Designing an antibody against a peptidylprolyl isomerase

The target is a peptidylprolyl isomerase, or possibly one domain of it, and the binder is an antibody Fv.

Target sequence: MTRLPRSTRLLWLIPLLALAGCSGGEAVTKQSIAKARKVWARAQIDDYDLDWTSSGTNNAYYRVTVRNGRVRSLEQVLPEGRTVELHPGKPEYFGVDGLFLTMAEELAQLGTDRPFGQAKGSKAVLLFTPDPKYGYPQSYRRDIVGATLPVAIDVVRFVPNPPRTKPSL

Starting design: VH: QVQLQQSDAELVKPGASVKISCKASGYDFTYYDMHWAKQKPEQGLEWIGYIYPGDGDTKYNEKFKGKATLTADKSSSTAYMQLNSLTSEDSAVYFCKRGAARHWGQGTTLTVSS VL: DIQMTQSPASLSVSVGETVTITCRASENVGFYLAWYQQKQGKSPQLLVYAATNLEDGVPSRFSGSGSGTQYSLKINSLQSEDFGSYYCQHYYSDTITFGGGTRLEIK

Predicted structure:
Amino acid sequence: MTRLPRSTRLLWLIPLLALAGCSGGEAVTKQSIAKARKVWARAQIDDYDLDWTSSGTNNAYYRVTVRNGRVRSLEQVLPEGRTVELHPGKPEYFGVDGLFLTMAEELAQLGTDRPFGQAKGSKAVLLFTPDPKYGYPQSYRRDIVGATLPVAIDVVRFVPNPPRTKPSL
Amino acid sequence: QVQLQQSDAELVKPGASVKISCKASGYDFTYYDMHWAKQKPEQGLEWIGYIYPGDGDTKYNEKFKGKATLTADKSSSTAYMQLNSLTSEDSAVYFCKRGAARHWGQGTTLTVSS
Amino acid sequence: DIQMTQSPASLSVSVGETVTITCRASENVGFYLAWYQQKQGKSPQLLVYAATNLEDGVPSRFSGSGSGTQYSLKINSLQSEDFGSYYCQHYYSDTITFGGGTRLEIK
Repeated sequence: MTRLPRSTRLLWLIPLLALAGCSGGEAVTKQSIAKARKVWARAQIDDYDLDWTSSGTNNAYYRVTVRNGRVRSLEQVLPEGRTVELHPGKPEYFGVDGLFLTMAEELAQLGTDRPFGQAKGSKAVLLFTPDPKYGYPQSYRRDIVGATLPVAIDVVRFVPNPPRTKPSL
Repeated sequence: QVQLQQSDAELVKPGASVKISCKASGYDFTYYDMHWAKQKPEQGLEWIGYIYPGDGDTKYNEKFKGKATLTADKSSSTAYMQLNSLTSEDSAVYFCKRGAARHWGQGTTLTVSS
Repeated sequence: DIQMTQSPASLSVSVGETVTITCRASENVGFYLAWYQQKQGKSPQLLVYAATNLEDGVPSRFSGSGSGTQYSLKINSLQSEDFGSYYCQHYYSDTITFGGGTRLEIK
């Protein structure tokens, strides 16, 4: 009754696009980064709290405060819940502007002789999802066919314009 | 540090045009809107419009459409405002301003006098 | 276009007094509101951003308050250097609009 060859043929014609849509994100390109960055610029957020995670070759949970457009505190949250204050040489890489810069640098790797340490021409998929209201990279994914662990960045908390309760250091 | 350096004061005749510049440093010029504002002597501030230097997108206060033209040169990190068909009503201090709130140029005084 | 109605237009007050300046927006601006001080012949200087946050270096006698369509700047124990003009500004969207200004003068 319902086992029609046509429905089977339609399933065969359902393209990879349906599966790609389920994985989420748009291709990282100079244009898609610039589009998201414009949304972020137009949101006009100078103060925010940001928690984000990285996974792959480096697994970390970062807790960041940004005030007057600058990273003012940076902590790593350890698996047991304790925090450790970090003092990197380039703290700007840990705020939203830094996440955009990271994606641009990752994209630039595709044009190198050994992209991500792999042979030239290795298949890599770079996807990100901008936050629809604020434009910041809500998530980023890098996957290289057959070569390395997938890399992921996820923003897990974003609080714009928090009340100012701590002085700038 | 963010700096916005505007061009020098101008004294011009009615009917002329003038182009005021705003050179940006200390940040990526293409990542923020550049706004312009007008202040007549001993009066309040009026928003003129913005340009987004990353793609050249502009928006104007309706009052200034046809009067002001905003452009940007990415290679020199400089925004420009051209004012046309000058009259004494255009005599004012003009400010450039990056984005939200805190970064203003020093102002450029325009005097339109016969 | 979001209109900003600022009051009063001028005040004549003595050093040590407390001053409140108000700003009403024609629409909800969602805390996207700034206050500026402007001295004669100079560009505006930011006092308060995001309705309530003091800019670095601004004395604590200044405070911002309000939400939605109603906002205030308060100056406690006015000092001689506080005389000048004050403006509110919204930045709720990609546009900005200024209030009409308040001239604060020595009585």

The site includes helical residues such as Arg37, Lys38, Ala41, Arg42, Asp97 and Leu101, together with loops carrying Gln44 to Asp47, Asn68 and Asn161 to Arg164. Antibody residues are prefixed H: (heavy) or L: (light), target residues have no prefix, and numbering is sequential along each chain. All structures and binding effects described here come from prediction, and none is measured. Each candidate is made from the running best, initially the starting design, and compared with it.

1. Problem: What does H:Y52D do in CDR-H2? Solution: It is computed to be strongly unfavorable. The ring of H:Tyr52 lies against Lys38, whereas the aspartate candidate cannot be placed reliably on the target. A negative charge might seem to suit lysine, but H:Asp55 and H:Asp57 already supply that, and the ring's broad surface probably matters more.

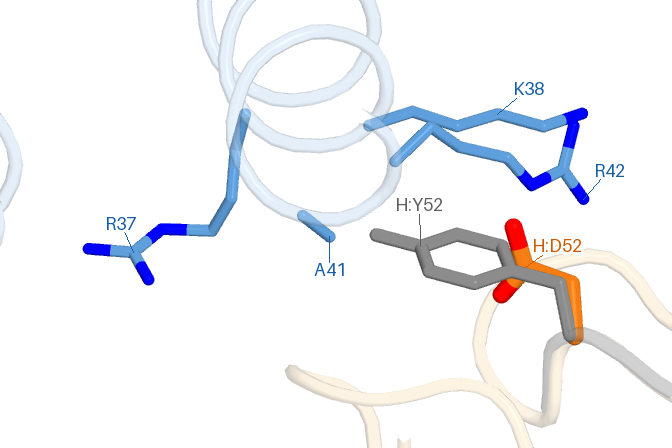
H:Y52D overlaid on the earlier pose near Arg37, Lys38, Ala41 and Arg42, with the old side chain gray, the new one orange and target residues blue. These views use one predicted model apiece and draw its polar contacts as dashes; the text counts only contacts that most of the models share.

2. Problem: How does H:R102L fare in CDR-H3? Solution: The mutation is computed to be very unfavorable. H:Arg102 forms a salt bridge with Asp46 and a hydrogen bond with Asn68. Leucine can offer neither to this polar patch, which may be why no dependable binding arrangement emerges.

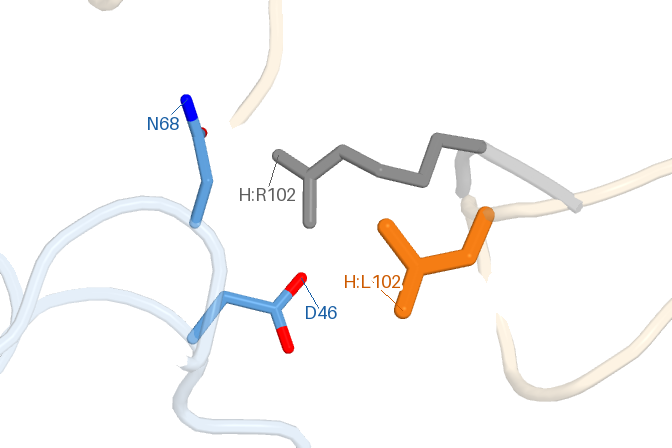
H:R102L overlaid on the earlier pose beside Asp46 and Asn68.

3. Problem: What follows from H:Y32F in CDR-H1? Solution: Removing this hydroxyl is computed to be highly unfavorable, and the complex becomes uncertain. H:Tyr32 only grazes Asp97, so its contacts do not explain so large an effect.

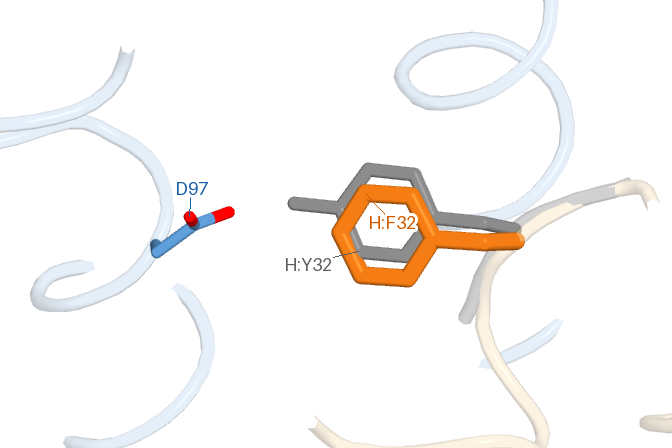
H:Y32F overlaid on the earlier pose near Asp97.

4. Problem: What is the effect of H:A100G in CDR-H3? Solution: It is computed to be favorable, and this candidate becomes the running best. Glycine gives up alanine's packing against Gln44 but keeps the backbone hydrogen bond to it. Elsewhere, H:Arg98 gains a salt bridge with Asp46, H:Arg102 gains one with Asp47, and H:Tyr52 reaches Ala41. Hydrogen bonds to Asn68 from H:Arg102, L:Tyr49 and L:Asp56 disappear. Losing the methyl group plausibly lets the loop settle where its arginines meet the acidic residues better.

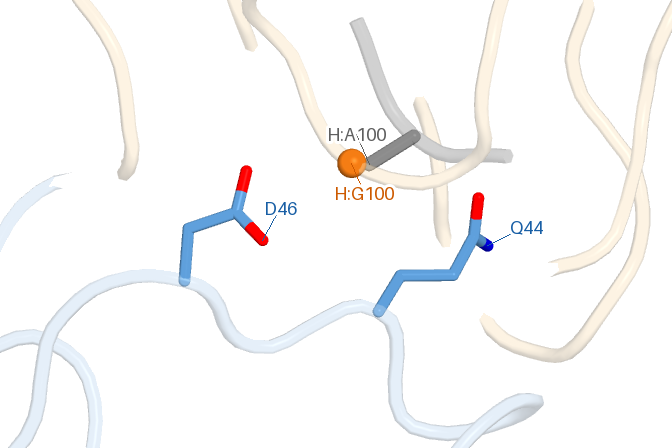
H:A100G with target residues Gln44 and Asp46.

5. Problem: With H:Gly100 in place, what does H:R102Q do? Solution: The change is computed to be strongly unfavorable. H:Arg102 now pairs with Asp46 and Asp47 and rests against Asn68, though it also lies near the like-charged Arg164. Glutamine would remove that repulsion and can still hydrogen-bond, yet its candidate has no reliable placement. Together with the leucine result, this suggests a need for arginine's positive charge and reach.

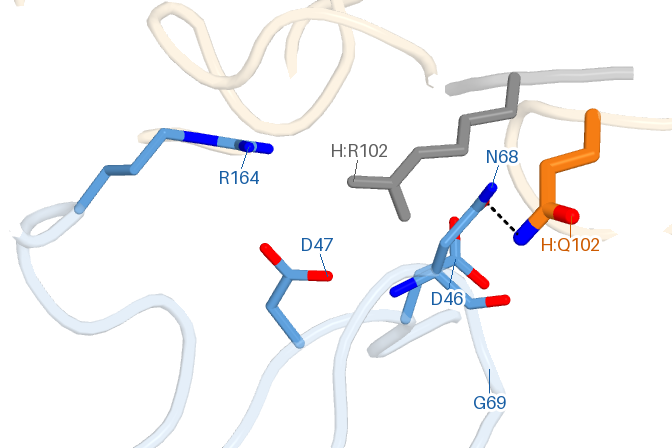
H:R102Q with Asp46, Asp47, Asn68, Gly69 and Arg164.

6. Problem: How does L:Y32R in CDR-L1 compare? Solution: Arginine here is computed to be very unfavorable, leaving the binding geometry unresolved. In the running best, L:Tyr32 only brushes Ala43, Tyr134 and Asn161. Such light contacts explain little, although a long, charged side chain may be poorly accommodated among these uncharged neighbors.

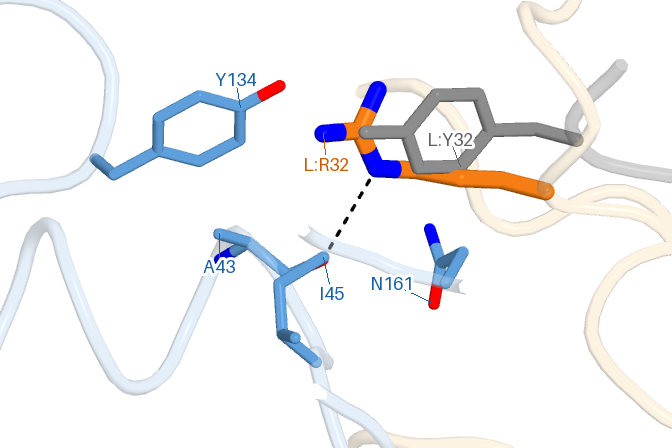
L:Y32R with Ala43, Ile45, Tyr134 and Asn161.

7. Problem: What comes of H:Y31F in CDR-H1? Solution: It is computed to be about neutral, so the running best stands. Phenylalanine lies against Arg37 as tyrosine does and adds contact with Asp97, while H:Asp55 loses its packing against Lys38. The hydroxyl appears dispensable here, with the ring providing the useful surface.

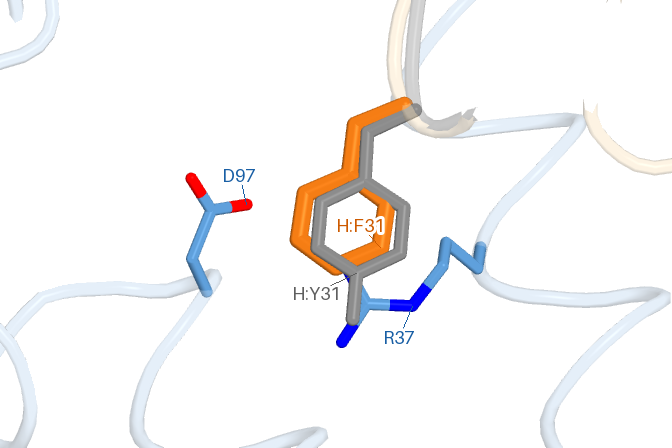
H:Y31F with Arg37 and Asp97.

8. Problem: What does the same substitution do in CDR-H2, as H:Y52F? Solution: This mutation is computed to be unfavorable. The ring still meets Lys38 and Ala41, and L:Tyr32 gains a hydrogen bond to Tyr134. However, H:Asp33 loses packing against Arg42, as do H:Asp55 and H:Asp57 against Lys38. The hydroxyl may help keep these neighbors seated on the helix.

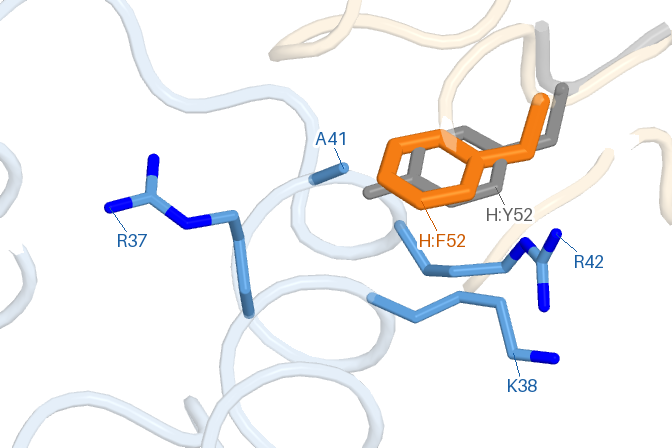
H:Y52F with Arg37, Lys38, Ala41 and Arg42.

9. Problem: How does H:Y31W fare in CDR-H1? Solution: Tryptophan is computed to be favorable and joins H:Gly100 in the running best. It keeps tyrosine's contact with Arg37 and extends to Asp97 and Leu101. Phenylalanine also reaches Asp97 without a net gain, so the benefit probably comes from the larger ring system reaching the hydrophobic Leu101.

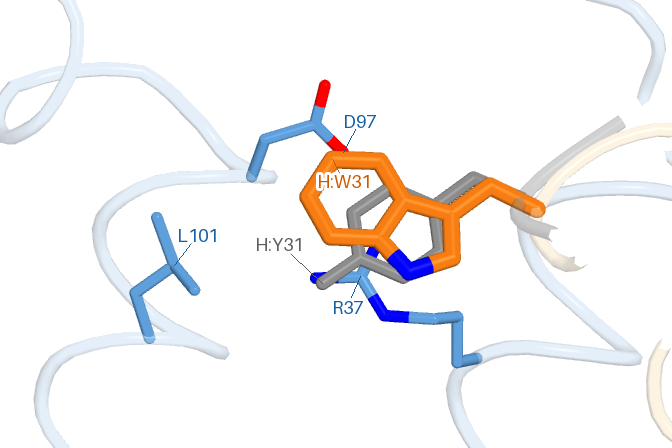
H:Y31W with Arg37, Asp97 and Leu101.

10. Problem: What is the effect of L:Y32L in CDR-L1? Solution: The outcome is computed to be essentially unchanged, and the mutation is not carried forward. Tyrosine now skims Ala43, Ile45, Tyr134, Pro160 and Asn161, of which leucine retains only Ala43 and Asn161. H:Tyr52 also loses contact with Ala41, and L:Asn53 loses its hydrogen bond to the Arg164 backbone. The ring seems inessential, which suggests that arginine's penalty here comes from its charge or length.

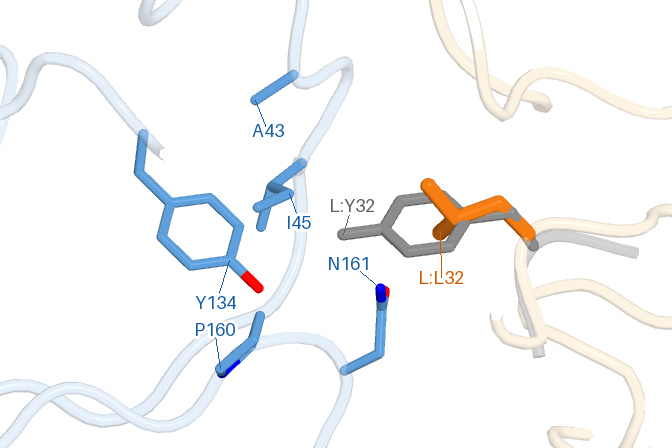
L:Y32L with Ala43, Ile45, Tyr134, Pro160 and Asn161.

11. Problem: What happens with H:G99I in CDR-H3? Solution: It is computed to be highly unfavorable. H:Gly99 makes only glancing contact with Gln44, and with isoleucine the antibody has no trustworthy position on the target. A bulky, branched side chain may crowd the site or prevent a backbone shape that glycine allows.

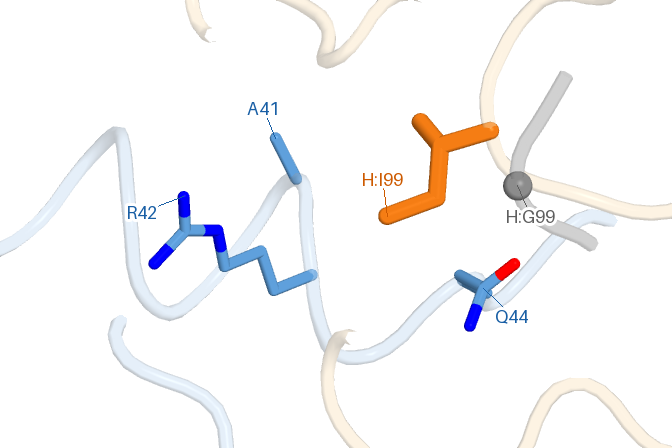
H:G99I with Ala41, Arg42 and Gln44.

12. Problem: What does H:Y52D do now that H:Trp31 and H:Gly100 are present? Solution: Once again it is computed to be strongly unfavorable. The tyrosine now covers Ala41 as well as Lys38, and replacing it leaves the complex poorly defined. The gains elsewhere apparently cannot make up for this ring.

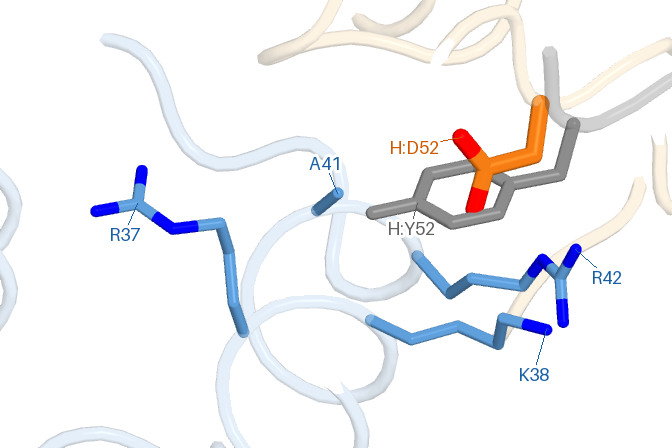
H:Y52D with Arg37, Lys38, Ala41 and Arg42.

13. Problem: How does H:D57W in CDR-H2 compare? Solution: The substitution is computed to be very unfavorable. H:Asp57 sits against Lys38 and forms salt bridges with it and Arg42, while the tryptophan candidate yields no credible arrangement. Aromatic rings can lie against basic side chains, but this one removes the charge pairing and is probably too large for the space.

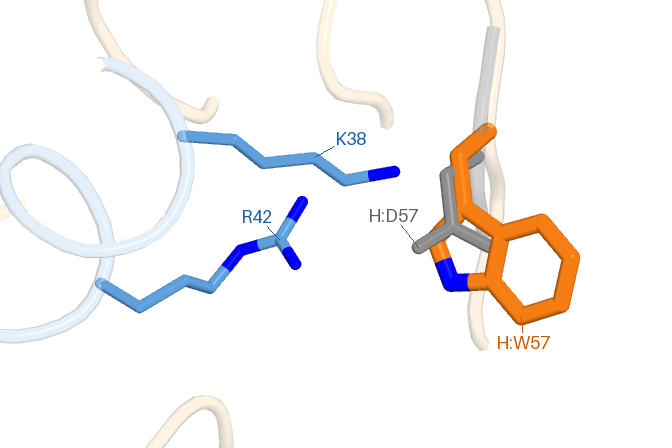
H:D57W with Lys38 and Arg42.

14. Problem: What about H:D57E at the same position? Solution: Glutamate is also computed to be strongly unfavorable. It retains the salt bridges with Lys38 and Arg42 but no longer packs against Lys38. H:Tyr52 loses Ala41, and L:Asn53 loses hydrogen bonds to the backbone of Pro162 and Arg164. In exchange, L:Phe31 meets Asn161 and L:Tyr32 hydrogen-bonds to the Ala43 backbone. Charge alone seems insufficient, and the extra methylene may shift the whole interface.

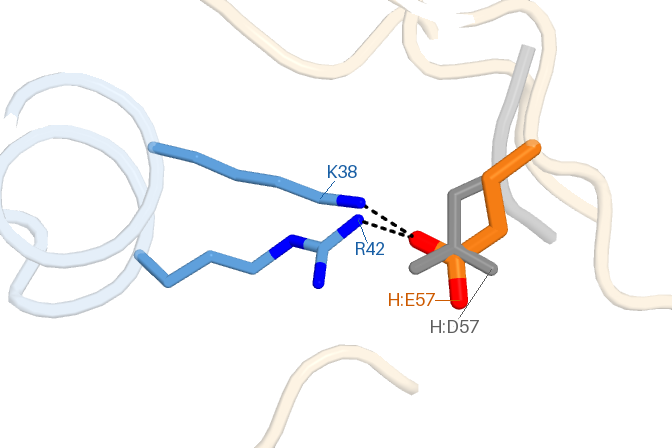
H:D57E with Lys38 and Arg42.

15. Problem: What does H:Y52M do in CDR-H2? Solution: Methionine is computed to be highly unfavorable. Tyrosine's contacts with Lys38 and Ala41 give way to an uncertain complex. A flexible hydrophobic chain seems a poor substitute for a flat, rigid ring, consistent with phenylalanine's smaller penalty.

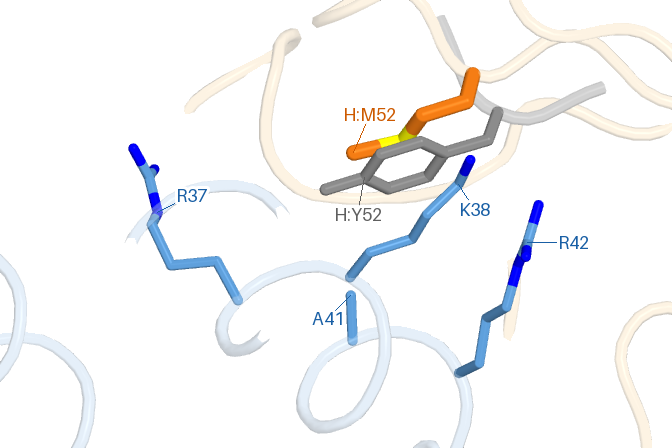
H:Y52M with Arg37, Lys38, Ala41 and Arg42.

16. Problem: How does H:Y52S fare? Solution: It is computed to be very unfavorable, with no reliable binding geometry. Serine has a hydroxyl but is probably too short to cover Lys38 and Ala41 as tyrosine does. The variants at this position suggest that the ring is the main requirement and that its hydroxyl adds to it.

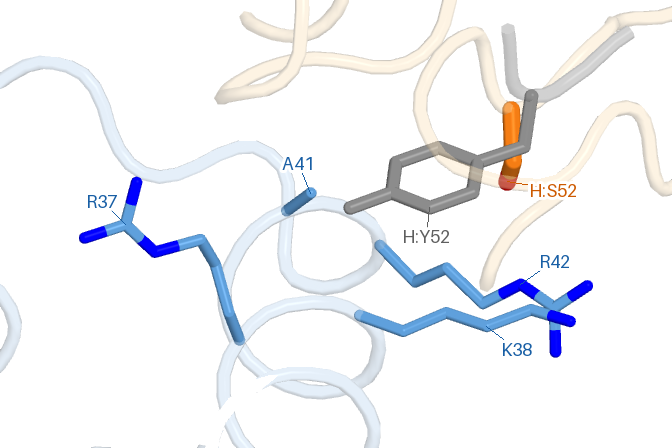
H:Y52S with Arg37, Lys38, Ala41 and Arg42.

17. Problem: What is the effect of the framework mutation L:Y49R? Solution: It is computed to be roughly neutral and is not kept. Tyrosine touches and hydrogen-bonds to Asp47. Arginine forms a salt bridge with Asp47 and contacts Asn68, but it approaches the like-charged Arg72. L:Tyr32 gains packing against Ile45 and Asn161, and L:Thr52 gains a hydrogen bond to the Arg164 backbone. Meanwhile, H:Arg98 and H:Arg102 lose their salt bridges to the Asp46–Asp47 patch. The new arginine seems to compete with them, so gains and losses cancel.

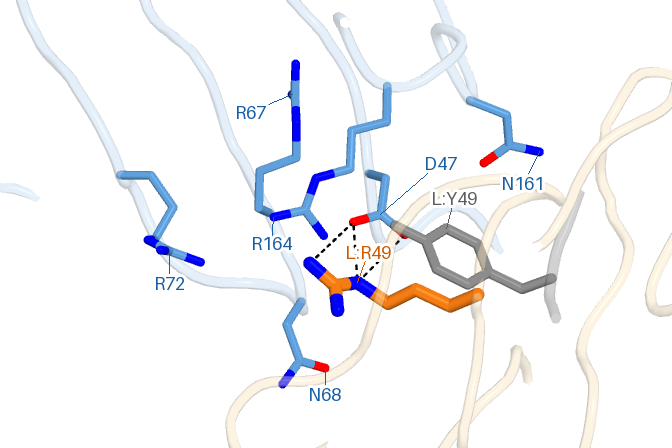
L:Y49R with Asp47, Arg67, Asn68, Arg72, Asn161 and Arg164.

The best design overall is candidate 9, carrying H:A100G and H:Y31W. It is computed to be far more favorable than the start, and its interface is predicted with confidence.

Final design: VH: QVQLQQSDAELVKPGASVKISCKASGYDFTWYDMHWAKQKPEQGLEWIGYIYPGDGDTKYNEKFKGKATLTADKSSSTAYMQLNSLTSEDSAVYFCKRGGARHWGQGTTLTVSS VL: DIQMTQSPASLSVSVGETVTITCRASENVGFYLAWYQQKQGKSPQLLVYAATNLEDGVPSRFSGSGSGTQYSLKINSLQSEDFGSYYCQHYYSDTITFGGGTRLEIK

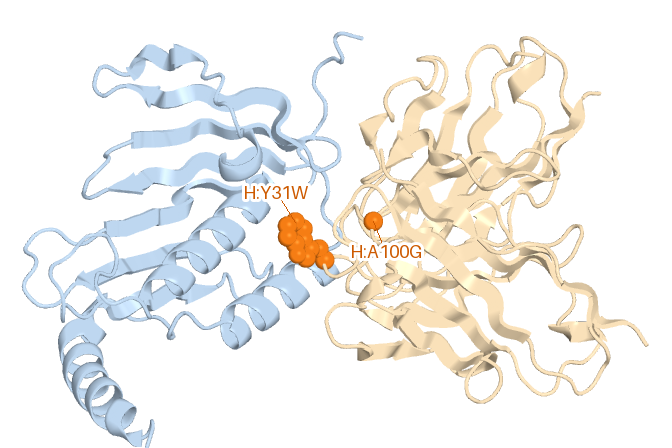
The whole final complex, with the target pale blue, the binder pale orange and the side chains that differ from the start as orange spheres.

Against the target's helical face, the predictions favor aromatic rings combined with short acidic side chains. H:Trp31 spans Arg37, Asp97 and Leu101, and H:Tyr52 covers Lys38 and Ala41. H:Asp55 and H:Asp57 pair with Lys38, while H:Asp33 and H:Asp57 pair with Arg42, which H:Tyr50 also engages.

Against the loop from Gln44 to Asp47, they favor a compact, positively charged CDR-H3. Glycine suits H:99 and H:100, the latter meeting Gln44 through its backbone, and H:Arg98 and H:Arg102 address the acidic patch. The light chain adds L:Tyr49 at Asp47, backbone bonds from L:Tyr91 and L:Ser93 to Gln44, and L:Asn53, L:Leu54 and L:Asp56 around Arg164, though of these only L:Tyr49 is varied here.

The predictions argue against replacing H:Tyr52 or H:Tyr32, even with phenylalanine, and against lengthening H:Asp57, neutralizing H:Arg102, adding bulk at H:99 or placing arginine at L:32. Leucine at L:32 and arginine at L:49 appear tolerated but bring no predicted gain.